# Mutating a minibinder against Streptomyces RloB

The target is RloB from Streptomyces, and the sequence used here may be a single domain of it. The site is one face of a helix together with nearby loops, offering a hydrophobic patch bordered by charged and polar groups.

Target sequence: MLIVCGSKETERQYLQGLRDHLRNPAVSVVVRGKACSPTQLVAYARVQRDLNRDGYDEVWCVFDVDEYPDVAEAALAARRAGIEIAVSNPCFELWLLLHFADQRGHVDSYRKLLPLLLKHVPGYDKTKVDFAKYRDCVPEAGERARGLDPSGVEHERNPSTGVWRLTGRMVDS

Starting minibinder, 67 residues: QPNITKEQFDASIARLEALVAEYHRRKAAARGSGRLEREVRAKHREIMAAFDRYFPEVSASEERRRQ

Here is the predicted structure of the unmutated complex.
Amino acid sequence: MLIVCGSKETERQYLQGLRDHLRNPAVSVVVRGKACSPTQLVAYARVQRDLNRDGYDEVWCVFDVDEYPDVAEAALAARRAGIEIAVSNPCFELWLLLHFADQRGHVDSYRKLLPLLLKHVPGYDKTKVDFAKYRDCVPEAGERARGLDPSGVEHERNPSTGVWRLTGRMVDS
Amino acid sequence: QPNITKEQFDASIARLEALVAEYHRRKAAARGSGRLEREVRAKHREIMAAFDRYFPEVSASEERRRQ
């Protein structure tokens, strides 16, 4: 499994922490952070898959809706390429918040999410994610996220996150 | 936002696709030769370095500006 993260350290550090915790020797997970838009991330992942095609059974792109105009185009490109997407609306910190609380009401941006997350993770720093704070709550975060985005193409729904599908594959692999 | 044009992006992808296609031709031809297999692994590293040049990682300061 190849996991390609968007432009943020947050996603990469969380997913690397989960991969290390799971220690599944039958699964090779490569988590990469790159500075690009959603469409660029999908193109990057596609050519990476082609380079290492014998090394990856699944390829995932992880990106946010917030501040990107090309999410719908990226979702279409991923579907055409057989690449899975884990989209967070407005951003990945929604997935982090769901480890501690249910969030059903609309949330405009990272700036609006941050105070909610700080209630549960005092001193939260998006550049220094401590996976141990989330570790025991990953299953419940998945249940809350599935309740928001049951169809799995909800980059058009706020709030929603598809990260529970990716974490489910990481566990089952 | 990335400072790359659509045309620059498409050209970089096309270059990487061509490099990957050549890599697979060389990999298929290298079976059973330790020297050729070492050259193929070196080619793989070169392609990985090209990915990093074309699609650089986001710095922490760039991430903070996107809040």
């Amino acid at each position: 499994m190849l996991i390609v993260c968007g432009s943020k350290e947050t996603e990469r550090q969380y997913l690397q922490g989960l991969r290390d915790h799971l220690r599944n020797p039958a699964v090779s997970v490569v988590v990469r952070g790159k500075a690009c838009s959603p469409t660029q991330l999908v193109a990057y992942a596609r050519v990476q898959r082609d380079l290492n095609r014998d090394g990856y059974d699944e390829v995932w792109c992880v990106f946010d809706v917030d501040e990107y105009p090309d999410v719908a185009e990226a979702a279409l490109a991923a579907r055409r390429a057989g690449i899975e997407i884990a989209v967070s609306n407005p951003c990945f910190e929604l997935w982090l918040l769901l480890h501690f609380a249910d969030q059903r009401g609309h949330v405009d941006s990272y700036r609006k999410l941050l105070p909610l997350l700080l209630k549960h993770v005092p001193g939260y720093d998006k550049t220094k994610v401590d996976f141990a704070k989330y570790r025991d709550c990953v299953p419940e975060a998945g249940e809350r996220a599935r309740g928001l985005d049951p169809s799995g193409v909800e980059h058009e729904r706020n709030p929603s996150t598809g990260v529970w599908r990716l974490t489910g594959r990481m566990v089952d692999s | 936002q990335p400072n790359i044009t659509k045309e620059q992006f498409d050209a970089s992808i096309a270059r990487l696709e061509a490099l990957v296609a050549e890599y697979h031709r060389r990999k298929a031809a290298a079976r059973g030769s330790g020297r050729l297999e070492r050259e193929v692994r070196a080619k793989h590293r070169e392609i990985m370095a090209a990915f990093d040049r074309y699609f650089p990682e986001v710095s922490a300061s760039e991430e903070r500006r996107r809040q």

The structures and binding effects described here are plausible, but all are computed rather than measured.

The binder's first two helices lie over target Ala43, Tyr44, Val47 and Leu51, and the loop after them runs past target Lys34 and Ala35 into a short third helix. Each trial is compared with the running best, initially this starting design.

## Trial 1: arginine in place of Glu17, methionine in place of Phe55

These two mutations are predicted to impair binding and are dropped. In the binder's first helix, Glu17 forms a salt bridge with target Arg46, whereas arginine brings two positive charges together. In the loop, Met55 still rests against target Tyr44 and adds a backbone hydrogen bond to target Lys34. Repulsion is a plausible cause, but the two effects cannot be separated.

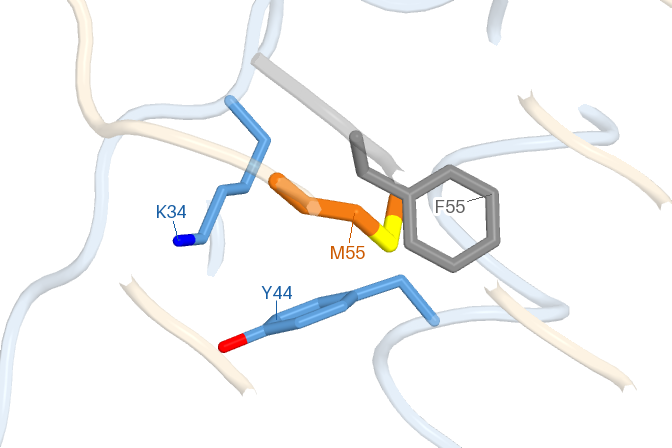
Methionine in place of Phe55 near target Lys34 and Tyr44, with the old side chain gray, the new one orange and target residues blue. The close-ups each come from a single predicted structure, whose polar contacts are dashed; the text goes by what most predictions agree on, which may be fewer bonds.

## Trial 2: glutamine in place of Phe9

Glutamine at position 9 leaves predicted binding about the same and is not kept. The first-helix phenylalanine lies against target Gln40 and Ala43, while glutamine only grazes target Thr39 and Glu73. The binder shifts, its Ile13 losing contact as its Leu16 settles on target Val47, which may partly compensate.

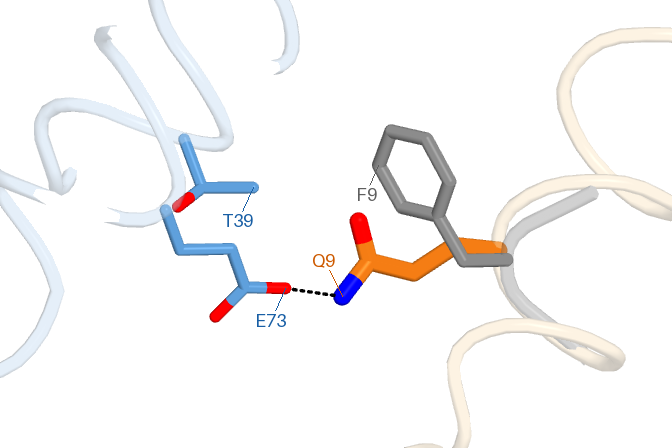
Glutamine in place of Phe9, with target Thr39 and Glu73 and the old binder overlaid on the new pose.

## Trial 3: tyrosine in place of Glu57, threonine in place of Arg66

This pair performs on a par with the running best in silico, so neither mutation is retained. Binder loop residue 57 trades a salt bridge with target Lys34 for hydrogen bonds to target Glu9 and Arg12 and packing against target Val31, perhaps an even exchange. Position 66 gives up only marginal contacts.

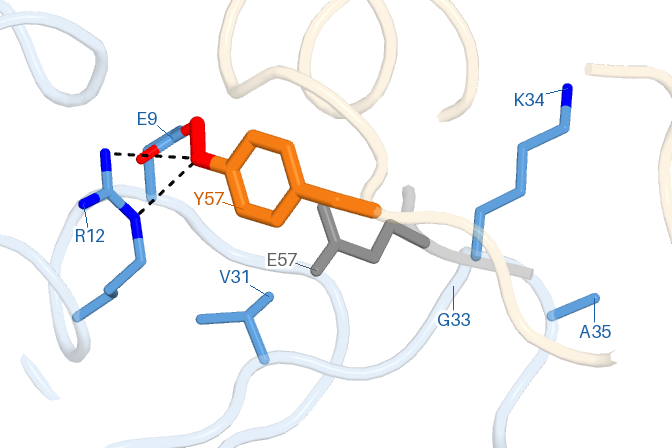
Tyrosine in place of Glu57, with target residues including Glu9, Arg12, Val31 and Lys34.

## Trial 4: valine in place of Glu17

With valine at position 17, predicted binding is essentially unchanged, and glutamate stays. Valine forfeits the salt bridge to target Arg46 and scarcely reaches target Val47. The bridge therefore seems dispensable here, as can happen when water competes for both charges.

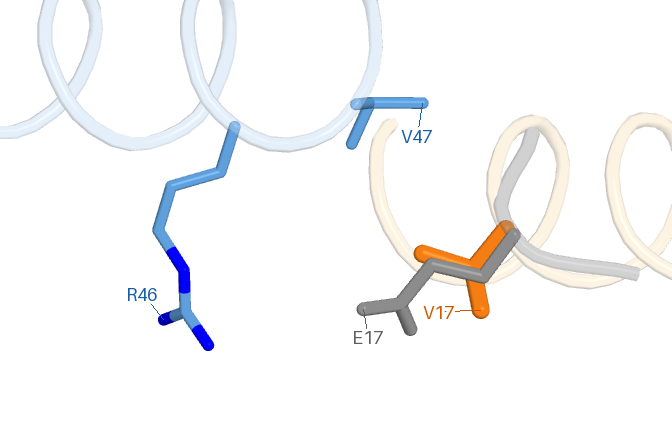
Valine in place of Glu17, beside target Arg46 and Val47.

## Trial 5: glutamine in place of Met48, asparagine in place of Val58

Together these mutations are predicted to improve binding, and both enter the running best. In the binder's second helix, Met48 leans on target Leu51, while its replacement hydrogen-bonds to the target's own Gln48. In the loop, Val58 touches target Ser7 and Ala35, but Asn58 has no consistent partner in this model. An amide at position 48 may suit the polar rim of the patch, although the pose also moves and neither mutation can take sole credit.

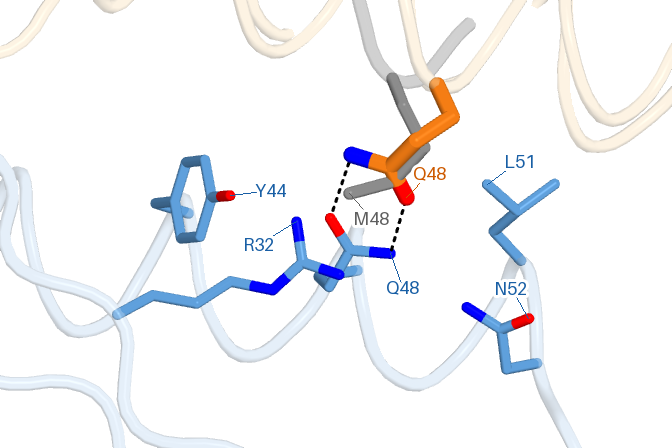
Glutamine in place of binder Met48, with target residues including Gln48, Leu51 and Asn52.

## Trial 6: aspartate in place of Arg66

Reversing this charge brings neither a predicted gain nor a loss, and arginine remains. In the running best, this third-helix residue pairs with target Asp64. Aspartate makes no lasting contact and the binder repositions, suggesting that this salt bridge also contributes little.

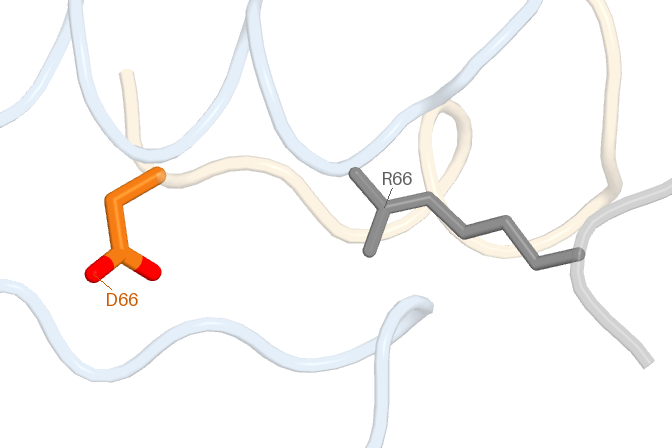
Aspartate in place of Arg66, with the old binder overlaid on the new pose and no target residue near enough to draw.

## Trial 7: isoleucine in place of Phe51, arginine in place of Glu62

The double mutant roughly matches the running best in silico and is set aside. From the second helix, Phe51 covers target Tyr44, Val47, Gln48 and Leu51. In a shifted pose, the smaller isoleucine keeps hydrophobic contact with target Tyr44 and Val47, which may be enough. Binder position 62 is largely uninvolved either way.

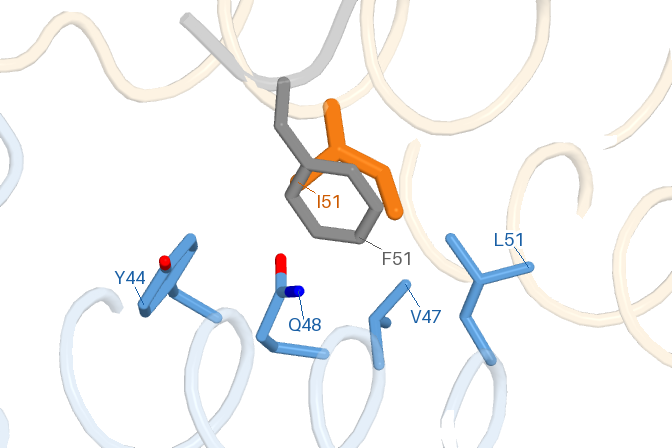
Isoleucine in place of Phe51, with target Tyr44, Val47, Gln48 and Leu51.

## Trial 8: leucine in place of Glu17, lysine in place of Val20

A large predicted loss follows from this pair, which is discarded. The variant cannot be placed reliably on the target, so its contacts are unknown. Beforehand, binder Glu17 pairs with target Arg46, and binder Val20 sits against target Asp50 and Leu51. Since valine is tolerated at position 17, suspicion falls on the long, charged lysine in a packing position, though leucine is not cleared.

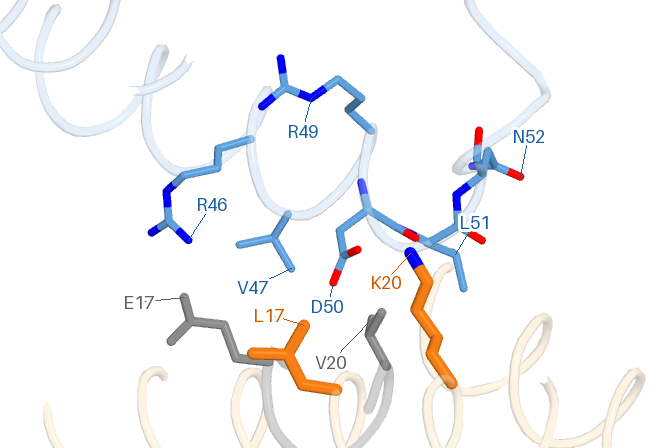
Lysine in place of Val20 and leucine in place of Glu17, superposed on the earlier pose near target Arg46, Val47, Asp50 and Leu51.

## Trial 9: leucine in place of Phe9, isoleucine in place of Glu63

This combination underperforms severely in silico and is rejected. In the running best, Phe9 touches target Gln40 and Glu63 has no persistent contact; the variant yields no dependable pose. Given that glutamine is tolerated at position 9, the contacts do not explain the result.

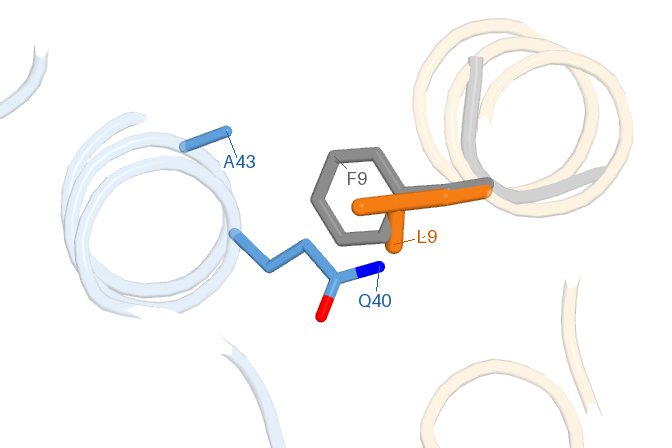
Leucine in place of Phe9, superposed on the earlier pose with target Gln40 and Ala43.

## Trial 10: methionine in place of His44

Methionine here is predicted to destabilize the complex greatly, so histidine stays. From the binder's second helix, His44 both presses against target Leu51 and hydrogen-bonds to target Asn52. The variant's placement is uncertain, but flexible methionine probably cannot do both jobs of a rigid, polar ring.

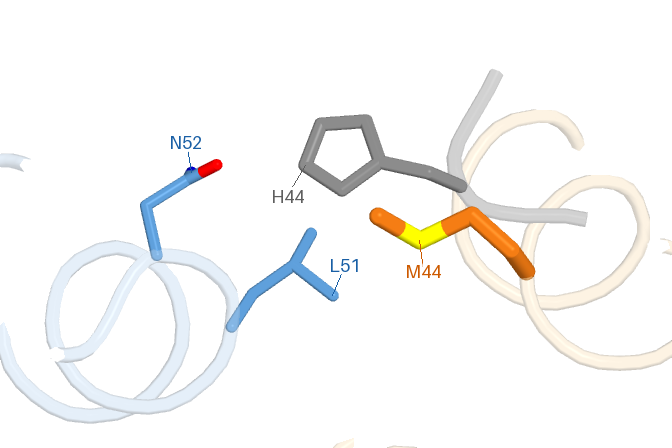
Methionine in place of His44, with target Leu51 and Asn52.

## Trial 11: tryptophan in place of Leu16

Tryptophan at position 16 outperforms the running best in silico and is carried forward. Like leucine, it only brushes target Val47 from the first helix, but the pose shifts. Binder Lys6 gains a salt bridge to target Glu73, binder Asp52 a hydrogen bond to target Tyr44, and binder Phe55 a backbone hydrogen bond to target Lys34. Some packing against target Val47 and Leu51 is lost. The benefit appears indirect, perhaps because the bulky ring changes how the binder sits.

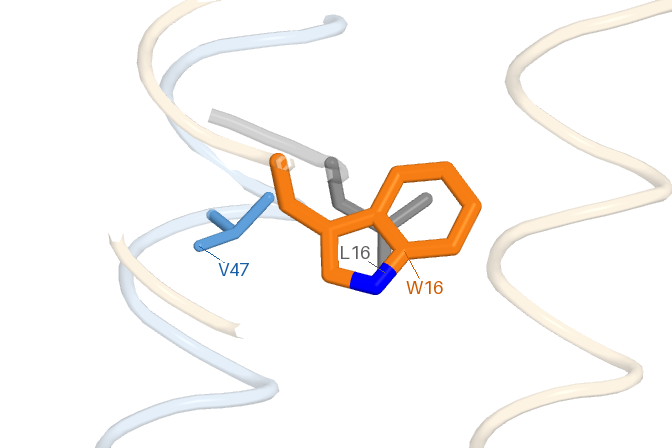
Tryptophan in place of Leu16, near target Val47.

## Trial 12: arginine in place of Glu17, valine in place of Asn58

The result of this pair is a predicted loss, and the running best stands. Arg17 bridges to target Asp50 but sits near the like charge of target Arg46. In the running best, binder Asn58 now nestles among target Lys8, Gly33, Lys34 and Ala35, hydrogen-bonding to the backbones of Lys8 and Gly33. Valine touches only target Ser7. Binder His24 also loses its hydrogen bond to target Arg53, so several causes are possible.

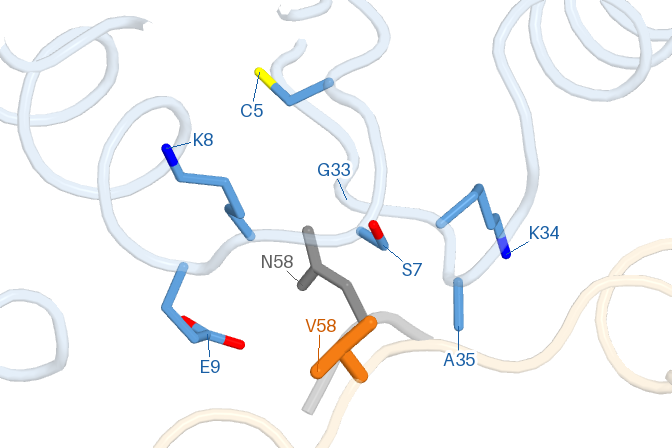
Valine in place of Asn58, with target residues including Ser7, Lys8, Gly33 and Ala35.

## Trial 13: valine in place of Asn58

On its own, this return to the starting residue is predicted to impair binding sharply and is not adopted. No trustworthy pose emerges, but valine lacks the amide that likely anchors Asn58 to the target backbone. A residue's role can evidently change as the design around it changes. The contacts leave unclear why the loss is milder alongside Arg17.

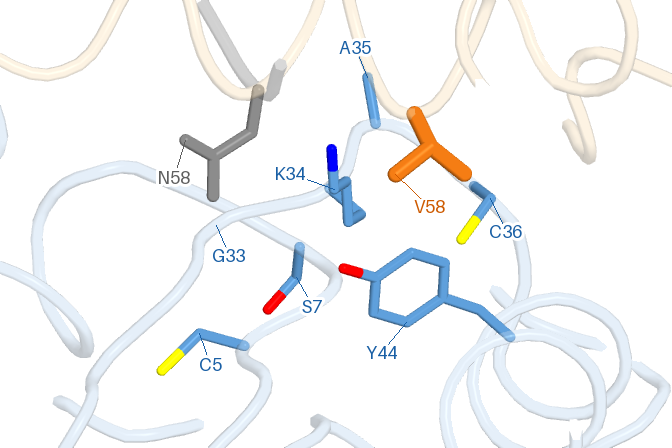
Valine in place of Asn58, superposed on the earlier pose near target Ser7, Gly33, Lys34 and Ala35.

## Trial 14: arginine in place of Lys27, methionine in place of Phe55

These mutations underperform by a wide margin in silico and are abandoned. The variant has no well-defined position on the target. Binder Lys27 has no regular partner to lose, whereas Phe55 lies against target Lys34, Gln40 and Tyr44. Removing that aromatic ring is the likelier cause, though it is not isolated.

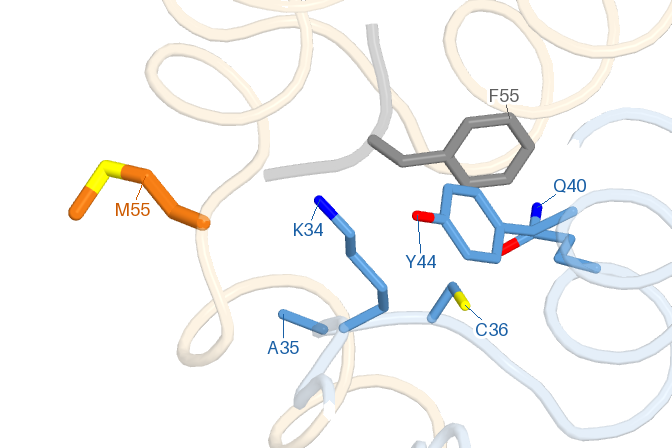
Methionine in place of Phe55, superposed on the earlier pose near target Lys34, Gln40 and Tyr44.

## Trial 15: aspartate in place of Asn58

Aspartate at position 58 produces a large predicted loss, and asparagine is retained. The two are similar in shape, but aspartate is charged and its side chain cannot donate a hydrogen bond. With no reliable pose to inspect, a reasonable inference is that the target backbone around Lys8 and Gly33 prefers a neutral donor, which would also account for valine.

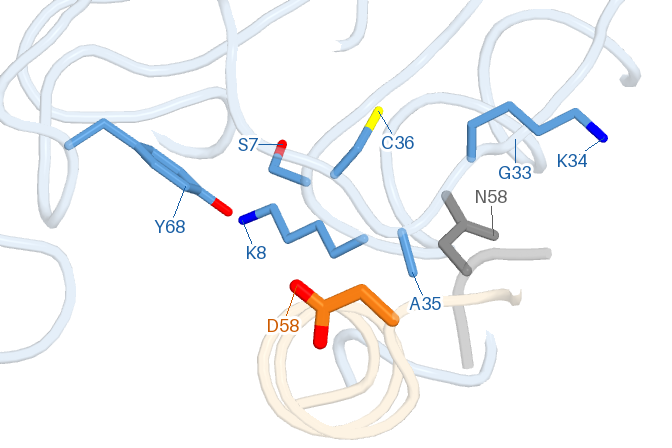
Aspartate in place of Asn58, superposed on the earlier pose near target Lys8, Gly33, Lys34 and Ala35.

## Trial 16: glutamate in place of Asp52, methionine in place of Phe55

This pair is predicted to destabilize the complex strongly and is not kept. Binder Asp52 holds target Lys34 and Tyr44, but the longer glutamate pairs with target Arg32 instead. Met55 retains only its packing against target Lys34. The binder moves, and its residues 56 to 58 lose polar links to target Ala35, Lys34 and Lys8. Either mutation could be pulling the loop out of alignment.

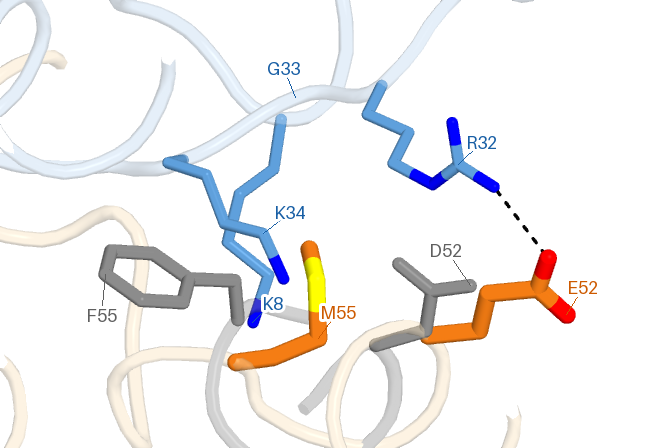
Methionine in place of Phe55 and glutamate in place of Asp52, with target Lys8, Arg32, Gly33 and Lys34 and the old binder overlaid on the new pose.

## The final design

The overall best comes from trial 11 and far outperforms the start in silico. It carries tryptophan in place of Leu16, glutamine in place of Met48 and asparagine in place of Val58.

Final sequence: QPNITKEQFDASIARWEALVAEYHRRKAAARGSGRLEREVRAKHREIQAAFDRYFPENSASEERRRQ

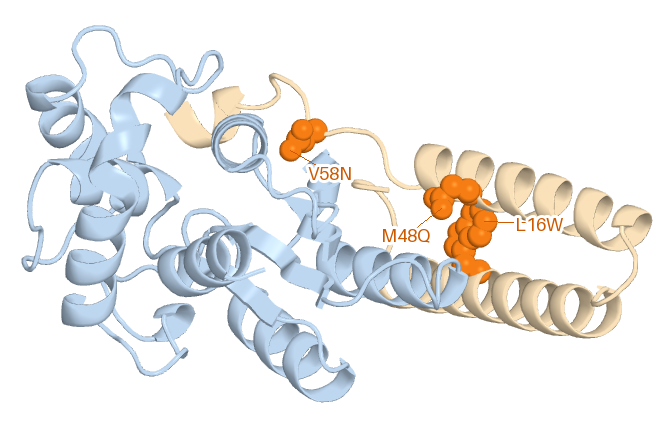
The whole final complex, with the target pale blue, the binder pale orange and side chains that differ from the start as orange spheres.

## What RloB wants from a binder

The predictions favor hydrophobic cover for target Tyr44, Val47 and Leu51, supplied by binder Val20, Tyr23, Ile47, Phe51 and Phe55. Around that patch they favor hydrogen-bonding side chains: above all histidine at binder position 44, with His24, Gln48 and Asp52 also engaged in the model. The loop does best with a neutral amide at position 58 against the target backbone, and tryptophan at position 16 helps despite little direct contact.

Binder salt bridges from positions 17, 57 and 66 appear replaceable, and isoleucine seems tolerated at 51. The clearest things to avoid are methionine at 44 and valine or aspartate at 58. Lysine at 20, glutamate at 52, methionine at 55, arginine at 17 and leucine at 9 also merit caution, although their predicted losses come only from paired mutations.